# Designing a nanobody against an ArsR family regulator

The target is an ArsR family transcriptional regulator from Burkholderiales.

Target sequence: MNEVDIVKALSALAQPVRLEMFRALTGAGRAGMTPGTMAQTLRVSPTALSFHLKELANSGLVTQERASRNIIYRSAPEEMNSILTFLSKHCCREIEEGAHADEDQAGMQ

Starting nanobody, numbered sequentially along the chain: QVQLQESGGGLVQAGGSLRLSCAASGTTLSIIIMGWYRQAPGKEREFVAAIGDGGSTDYADSVKGRFTISRDNAKNTVYLQMNSLKPEDTAVYYCAVEAAYRGSYETYRYWGQGTQVTVSS

Backbone model:
């Protein structure tokens, strides 16, 4: 996963409604959610919801599946794990003493 | 309360171009969607184009390939570049935004006063 993809994903989550939508989709698991269910749960206009879903889908954080007359949206946990892995490897480094720091911290480049 | 000020309308010959602007001002609202609608005399207001805060766009079929919407989030301003204009594009163009109060998920739609675009044959 490259920096452009990471920035795109982070930008998609840097909006309160999109973050809450992602959390709701993650909580729904494999069942996912329809746009109608999300609109009612989050009290977001259908127009705003449509643009938020476009942003999340374009970022790769959310997938969609046509099921008969419905579109089912789900979070993509593997995409989120890739982002977390990138941040872990590139956003943290040991700064101070050579004490036994957490071995899963990564230095920033 | 959001105040919307459109500009850039006018008279242009068929095949010509115009660039519309709409600046949103007012409170500390979060502007989620900015867009354009139009209304020709005797017709209902119709959707033209919209752009979300993350850059995703949507266009009416009648303007795809000719119109380009963009926005400057720092200035809360949306632009509509209209190329290859036709007489049937003649209308009053209205800026519209969907915005949320800080701390709220609910959005409200606000409308501008409109700017006239006239395309002569």
């Amino acid at each position: 996963m490259n920096e452009v993809d990471i920035v795109k994903a982070l930008s998609a989550l840097a909006q309160p409604v999109r973050l809450e939508m992602f959390r709701a989709l993650t909580g729904a698991g494999r069942a996912g959610m329809t746009p109608g269910t999300m609109a009612q749960t989050l009290r977001v206009s259908p127009t705003a919801l449509s643009f938020h879903l476009k942003e999340l889908a374009n970022s790769g954080l959310v997938t969609q599946e046509r099921a008969s007359r419905n579109i089912i949206y789900r979070s993509a946990p593997e995409e989120m794990n890739s982002i977390l892995t990138f941040l872990s490897k590139h956003c943290c480094r040991e700064i101070e003493e050579g004490a036994h720091a957490d071995e899963d911290q990564a230095g920033m480049q | 309360q959001v105040q919307l000020q459109e500009s850039g309308g006018g008279l242009v010959q068929a095949g010509g171009s115009l660039r519309l602007s709409c600046a949103a001002s007012g409170t500390t609202l979060s502007i989620i969607i900015m867009g354009w609608y139009r209304q020709a005399p005797g017709k209902e207001r119709e959707f033209v184009a919209a752009i979300g805060d993350g850059g995703s766009t949507d266009y009416a079929d009648s303007v795809k390939g000719r119109f380009t919407i963009s926005r400057d989030n720092a200035k809360n301003t949306v632009y509509l570049q209209m190329n290859s204009l036709k007489p049937e594009d003649t209308a009053v163009y209205y800026c519209a935004v969907e915005a949320a109060y800080r701390g709220s998920y609910e959005t409200y739609r606000y409308w501008g006063q409109g700017t006239q675009v006239t395309v002569s044959s």

All structures and binding effects here are computed, not measured, and may be mistaken.

1. What happens when the binder changes G to N at position 54, S to Q at 56, D to E at 58 and R to Y at 109? In CDR2, S56 rests against target K54 and hydrogen-bonds to E55 and N58, while the other three only graze the target. The variant ranks far lower than the parent sequence, with no reliable binding geometry. Lengthening S56 may upset its hydrogen bonds, but no substitution is isolated.

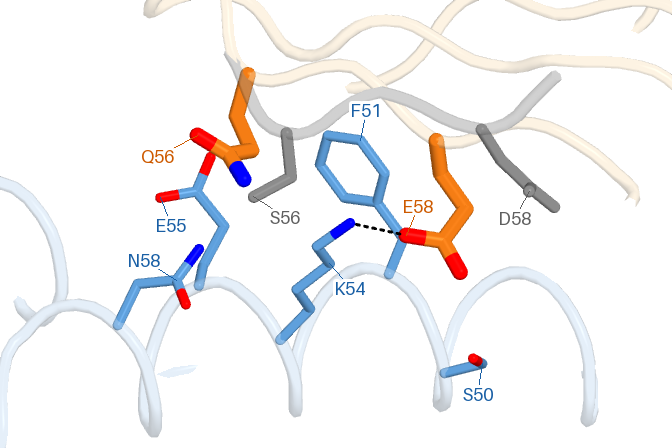
S to Q at 56 and D to E at 58 near target F51, K54 and E55, with old side chains gray, new ones orange and the target blue. Here and below, any dashes link polar atoms that lie close in one sampled model; the description keeps to bonds found in a majority of the models.

2. How about I to M at position 32, I to L at 33, G to N at 55 and E to Q at 106? Binder I33, in CDR1, sits against target T47, A48 and F51, G55 makes a backbone hydrogen bond to E55, and the others make little contact. The combination is predicted to be deleterious. Its placement is uncertain, leaving the cause open.

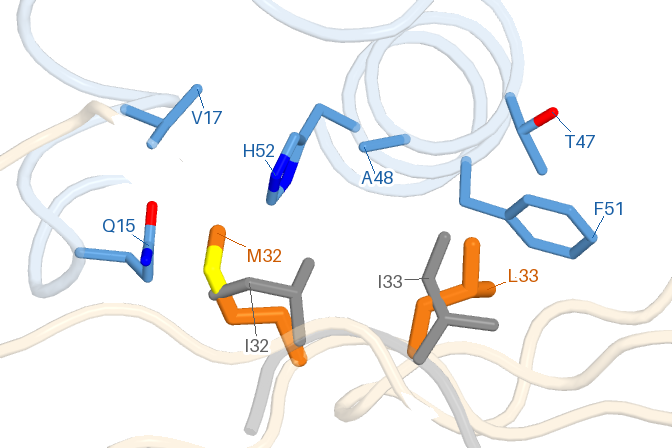
I to L at 33 and I to M at 32 near target A48, F51 and H52.

3. What do G to L at position 55 and D to E at 58 do? Binder G55 bonds to target E55 through its backbone, and D58 brushes F51 and K54. The pair is predicted to be neutral, and the parent sequence stays. L55 keeps the bond, which needs no side chain. The longer E58 meets F51 and forms a salt bridge with K54, without an overall gain.

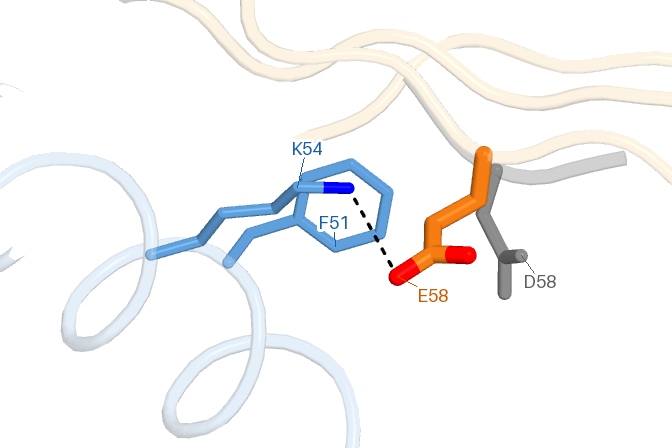
D to E at 58 beside target F51 and K54.

4. Next, what of I to K at position 33, I to F at 51, D to S at 53 and E to Y at 106? Binder I33 contacts target T47, A48 and F51, and D53 forms a salt bridge with R18. I51 and E106 skim target F51 and R43, respectively. These changes are expected to reduce affinity sharply, and no dependable complex emerges. Putting a charge on a hydrophobic patch and removing a salt bridge are both plausible costs.

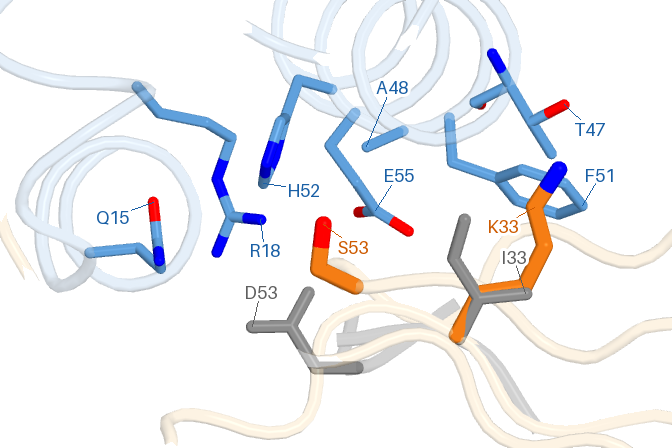
I to K at 33 and D to S at 53 near target F51 and R18, with the variant overlaid on the earlier pose.

5. What follows from I to V at position 32, G to L at 54, T to I at 57 and R to V at 109? The backbone of binder T57 hydrogen-bonds to target K54, and the rest touch lightly. The variant ranks level with the parent sequence, which is retained. V32 now meets target H52, and L54 meets R18 and E55, but binder positions 55, 56 and 57 each lose a hydrogen bond. Gains and losses may cancel.

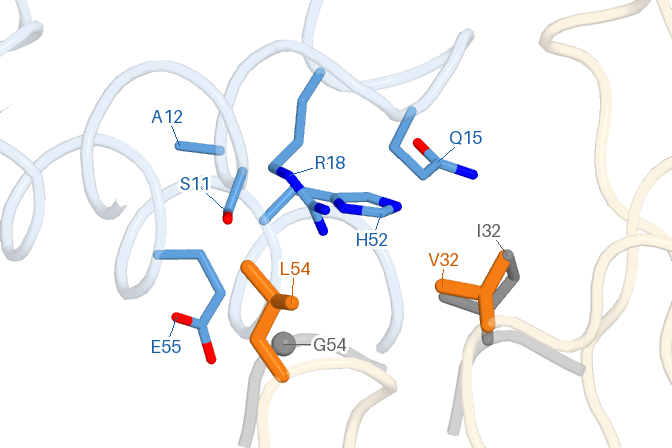
G to L at 54 and I to V at 32 near target R18, H52 and E55.

6. Does R to L at position 109 matter alone? This CDR3 arginine only grazes target T47. The substitution is predicted to be neutral and is not kept. L109 finds no lasting contact, suggesting that the position contributes little in this arrangement.

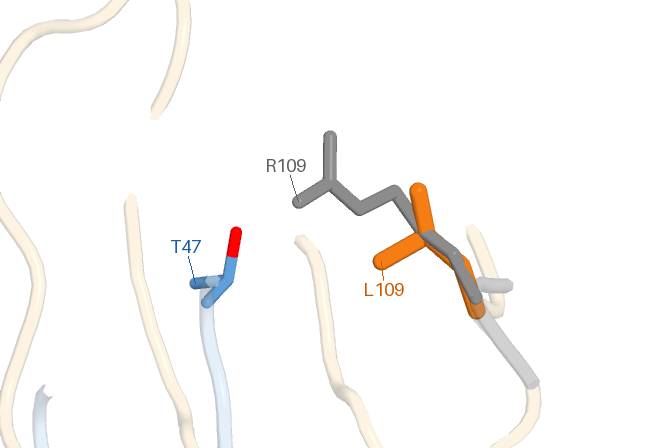
R to L at 109 near target T47.

7. What about A to V at position 50? The binder's alanine lies against the ring of target F51. Valine ranks lower, and the binder has no well-defined placement. Two extra methyl groups probably crowd a spot that alanine already fills.

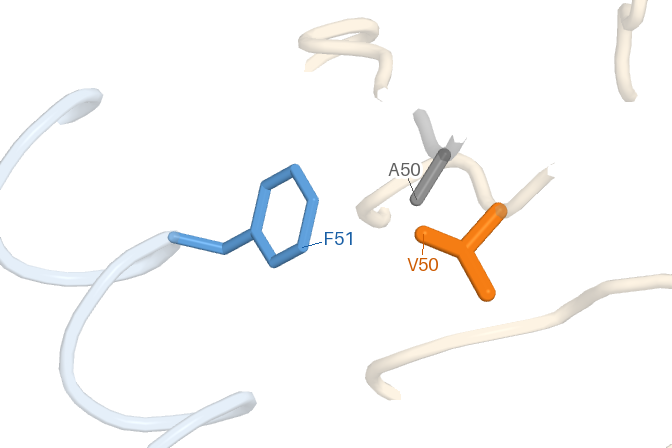
A to V at 50 beside target F51.

8. How do E to Y at position 106 and R to L at 109 fare together? Binder E106 lightly touches target R43, as R109 does T47. The pair is predicted to be strongly deleterious, with no trustworthy geometry. Since L109 alone is neutral, suspicion falls on Y106, which trades a charge complementary to R43 for a bulky ring.

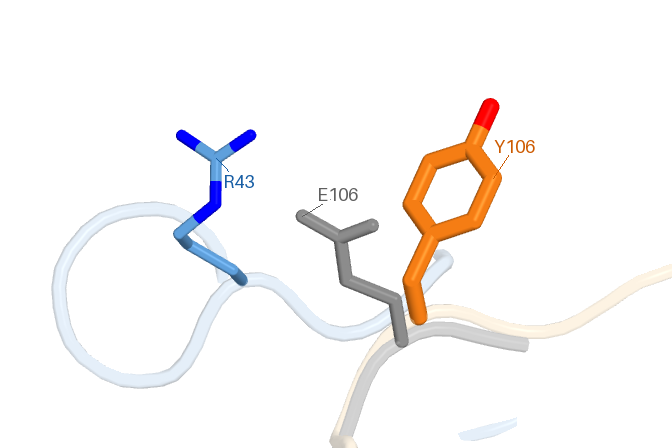
E to Y at 106 near target R43.

9. What is the effect of I to W at position 51 and G to N at 54? These binder residues sit at the fringes of target F51 and E55, respectively. The variant ranks lower and cannot be placed reliably. Tryptophan may distort the base of CDR2, though the two effects cannot be separated.

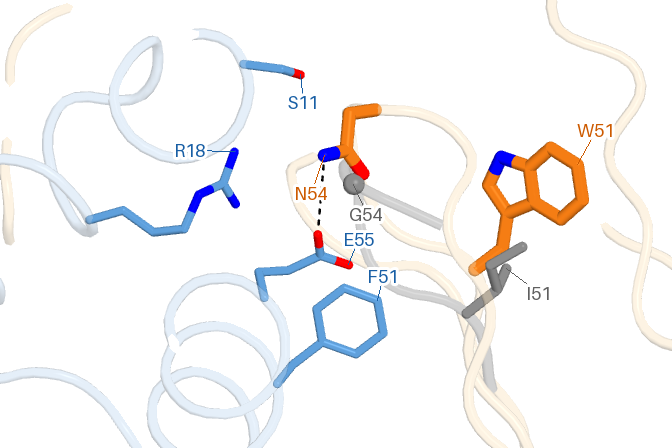
G to N at 54 and I to W at 51 near target F51 and E55.

10. What does Y to F at position 105 change? This CDR3 tyrosine leans on target V17 and E20. The substitution is expected to enhance affinity and enters the parent sequence. F105 also reaches P16 and V44, and binder E106 gains a salt bridge with R43, although G55 loses its backbone bond. Without its hydroxyl, the ring probably suits this largely nonpolar patch better.

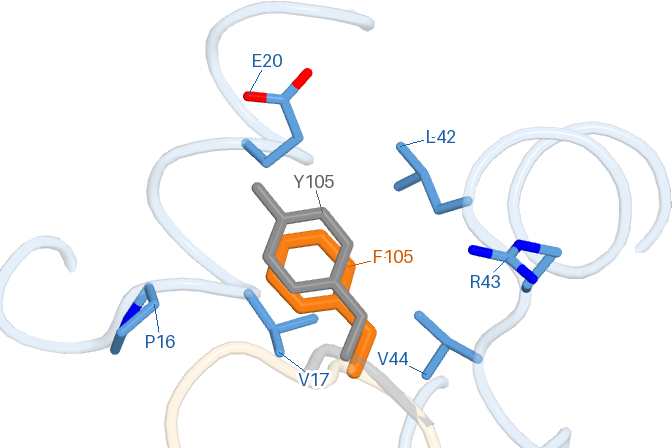
Y to F at 105 among target P16, V17, E20 and V44.

11. And S to F at position 56? The binder's serine touches target K54 and hydrogen-bonds to E55. This variant ranks far lower. The ring covers target F51, K54, E55 and N58, but the serine's hydrogen bond goes, as does the backbone bond from binder T57 to K54. Binder D53 also ends up near the like-charged E55. In this setting, the ring seems to fit at its neighbors' expense.

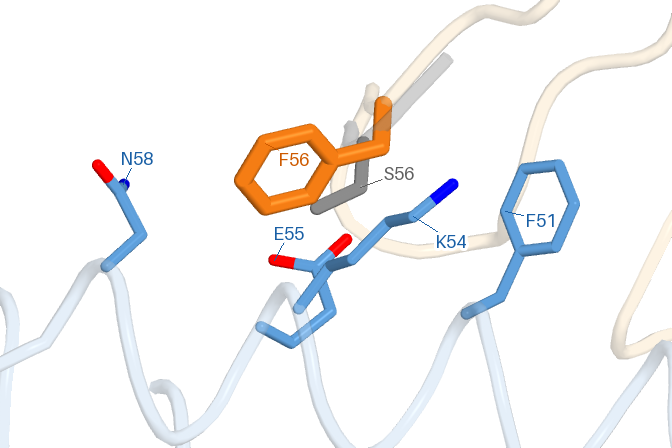
S to F at 56 beside target F51, K54, E55 and N58.

12. What comes of G to R at position 54? The binder's glycine has only glancing contact with target R18 and E55. Arginine is predicted to be deleterious. It reaches S11 and forms a salt bridge with E55, yet binder F105 loses V17 and V44. The long side chain may gain locally while unsettling the other end of the interface.

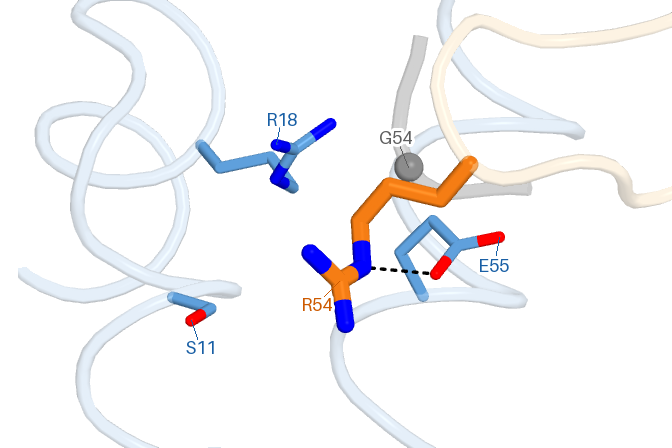
G to R at 54 near target S11, R18 and E55.

13. What happens with A to W at position 50, G to L at 52, G to Y at 54 and E to N at 98? Binder A50 rests on target F51, which G52 brushes. G54 skims R18 and E55, and E98 skims S45 and T47. A large loss of affinity is expected, and no convincing complex forms. Crowding seems likely, since even valine at 50 is unfavorable.

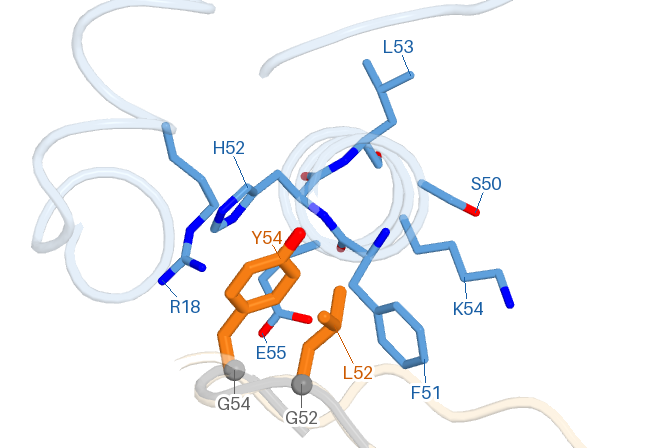
G to Y at 54 and G to L at 52 near target R18, F51 and E55, with the variant overlaid on the earlier pose.

14. How about E to D at position 98 with F to P at 105? Binder E98 grazes target S45 and T47, while F105 covers P16, V17, E20 and V44. The pair is predicted to be beneficial, and both join the parent sequence. D98 remains marginal, and P105 lies against V17, R43 and V44. Proline may stiffen CDR3 while keeping a nonpolar contact, though neither substitution is tested alone.

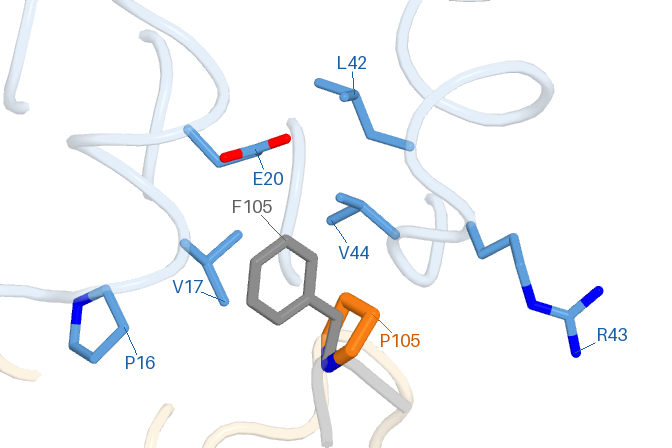
F to P at 105 near target V17, R43 and V44.

15. What results from G to N at position 54, S to F at 56, D to E at 98 and R to L at 109? Binder S56 touches target K54 and hydrogen-bonds to E55 and N58. G54 just reaches E55, and D98 and R109 just reach T47. The variant ranks higher and becomes the parent sequence. The binder shifts: N54 hydrogen-bonds to target S11 and E55, F56 covers F51, K54, E55 and N58, E98 bonds to H52, and L109 meets S45 and T47. Binder D53 gives up its salt bridge with R18. Earlier, F56 alone was strongly deleterious and L109 neutral, so their value probably depends on the surrounding residues and the new orientation.

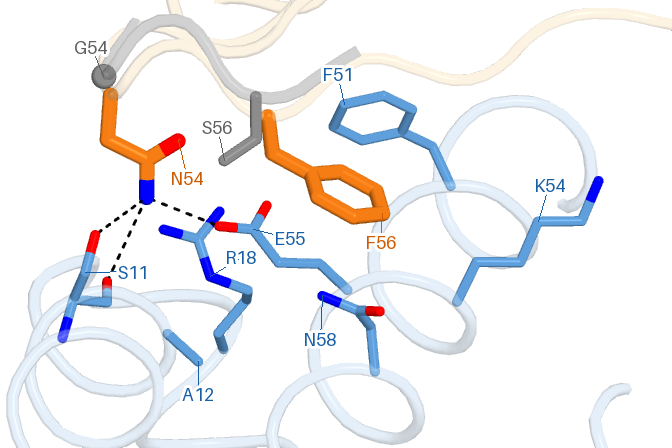
S to F at 56 and G to N at 54 near target S11, F51 and E55, with the old binder overlaid on the new pose.

16. What do I to L at position 33 and P to Y at 105 bring? Binder I33 now contacts target A48, F51 and H52, and P105 contacts P16 and E20. The predicted effect is neutral, so neither is kept. L33 loses H52 while Y105 adds L42, perhaps an even trade.

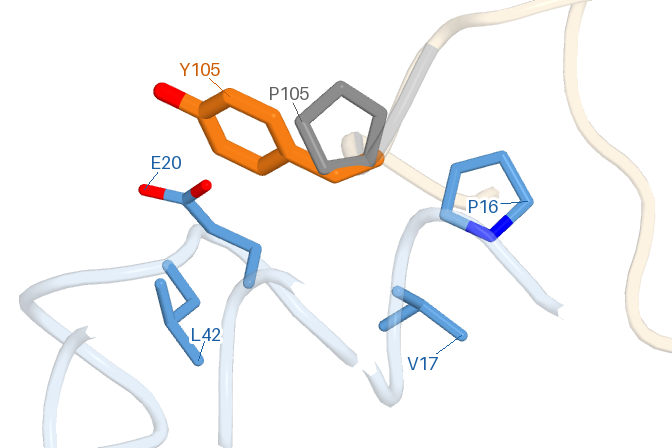
P to Y at 105 near target P16, E20 and L42.

17. What about N to G at position 54, F to S at 56, P to Y at 105 and L to D at 109? Binder N54 bonds to target S11 and E55, F56 spans F51 to N58, P105 meets P16 and E20, and L109 meets S45 and T47. The variant ranks far lower, with no settled geometry. Y105 was just tolerated, so removing the CDR2 contacts or charging position 109 is the likelier cause.

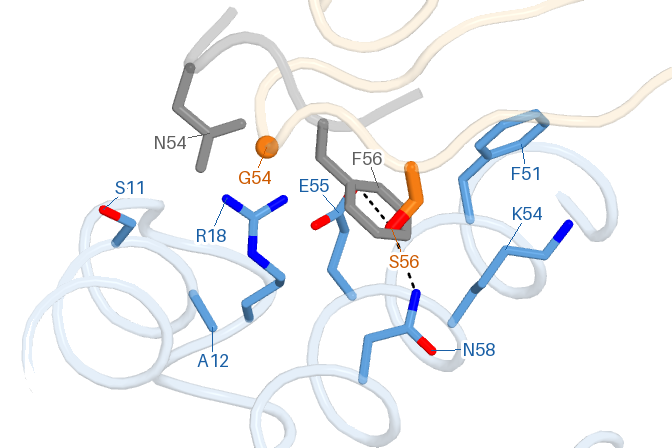
F to S at 56 and N to G at 54 near target S11, F51 and E55.

18. How do I to V at position 33 and S to T at 104 fare? Binder I33 nestles against target A48, F51 and H52, while S104 brushes P16. These conservative changes are predicted to be strongly deleterious, leaving the placement uncertain. Valine may be too short for the patch, or threonine may disturb CDR3.

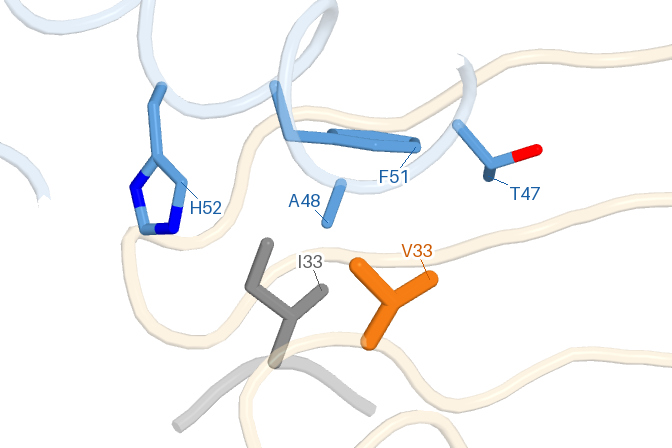
I to V at 33 beside target A48, F51 and H52.

19. What is the effect of D to Y at position 58 and E to G at 98? Binder D58 touches target F51 and forms a salt bridge with K54, while E98 touches A48 and hydrogen-bonds to H52. Affinity is expected to fall steeply, and no reliable complex emerges. Losing both acidic side chains plausibly removes two polar anchors.

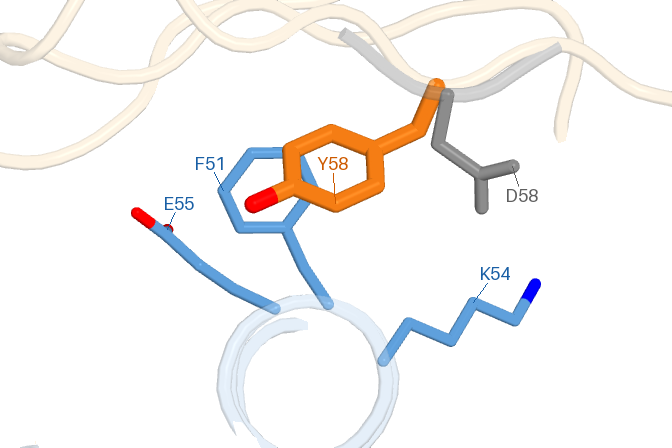
D to Y at 58 near target F51 and K54, with the variant overlaid on the earlier pose.

The best design is variant 15: QVQLQESGGGLVQAGGSLRLSCAASGTTLSIIIMGWYRQAPGKEREFVAAIGDNGFTDYADSVKGRFTISRDNAKNTVYLQMNSLKPEDTAVYYCAVEAAYRGSPETYLYWGQGTQVTVSS

It ranks far higher than the start, with a moderately confident predicted interface. It carries G to N at 54, S to F at 56, Y to P at 105 and R to L at 109.

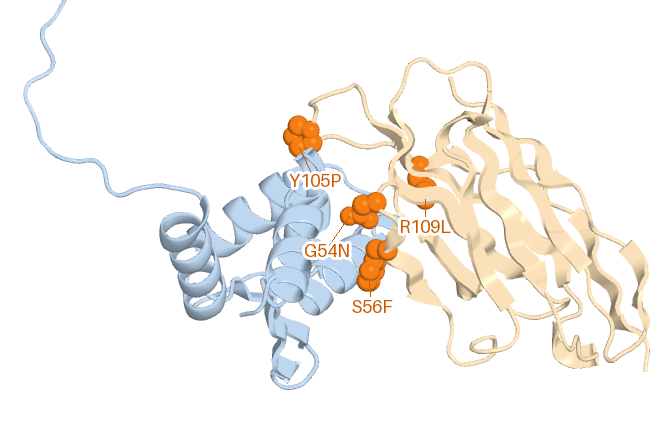
The final complex, with the target pale blue, the binder pale orange and side chains that differ from the start as orange spheres.

The predictions favor a close hydrophobic fit around target F51: isoleucine or perhaps leucine at binder position 33, a small alanine at 50, and phenylalanine at 56, the last only alongside the other changes of variant 15. Around that center, they favor binder N54 bonding to target S11 and E55, and acidic residues at 58, 98 and 106 facing K54, H52 and R43. Position 105 suits a nonpolar residue near target P16, and L109 covers S45 and T47 in the final orientation.

They disfavor extra bulk at binder position 50, arginine at 54, tyrosine at 106 and combinations that strip away the acidic contacts. An added salt bridge or ring is predicted to help only when the rest of the interface accommodates it.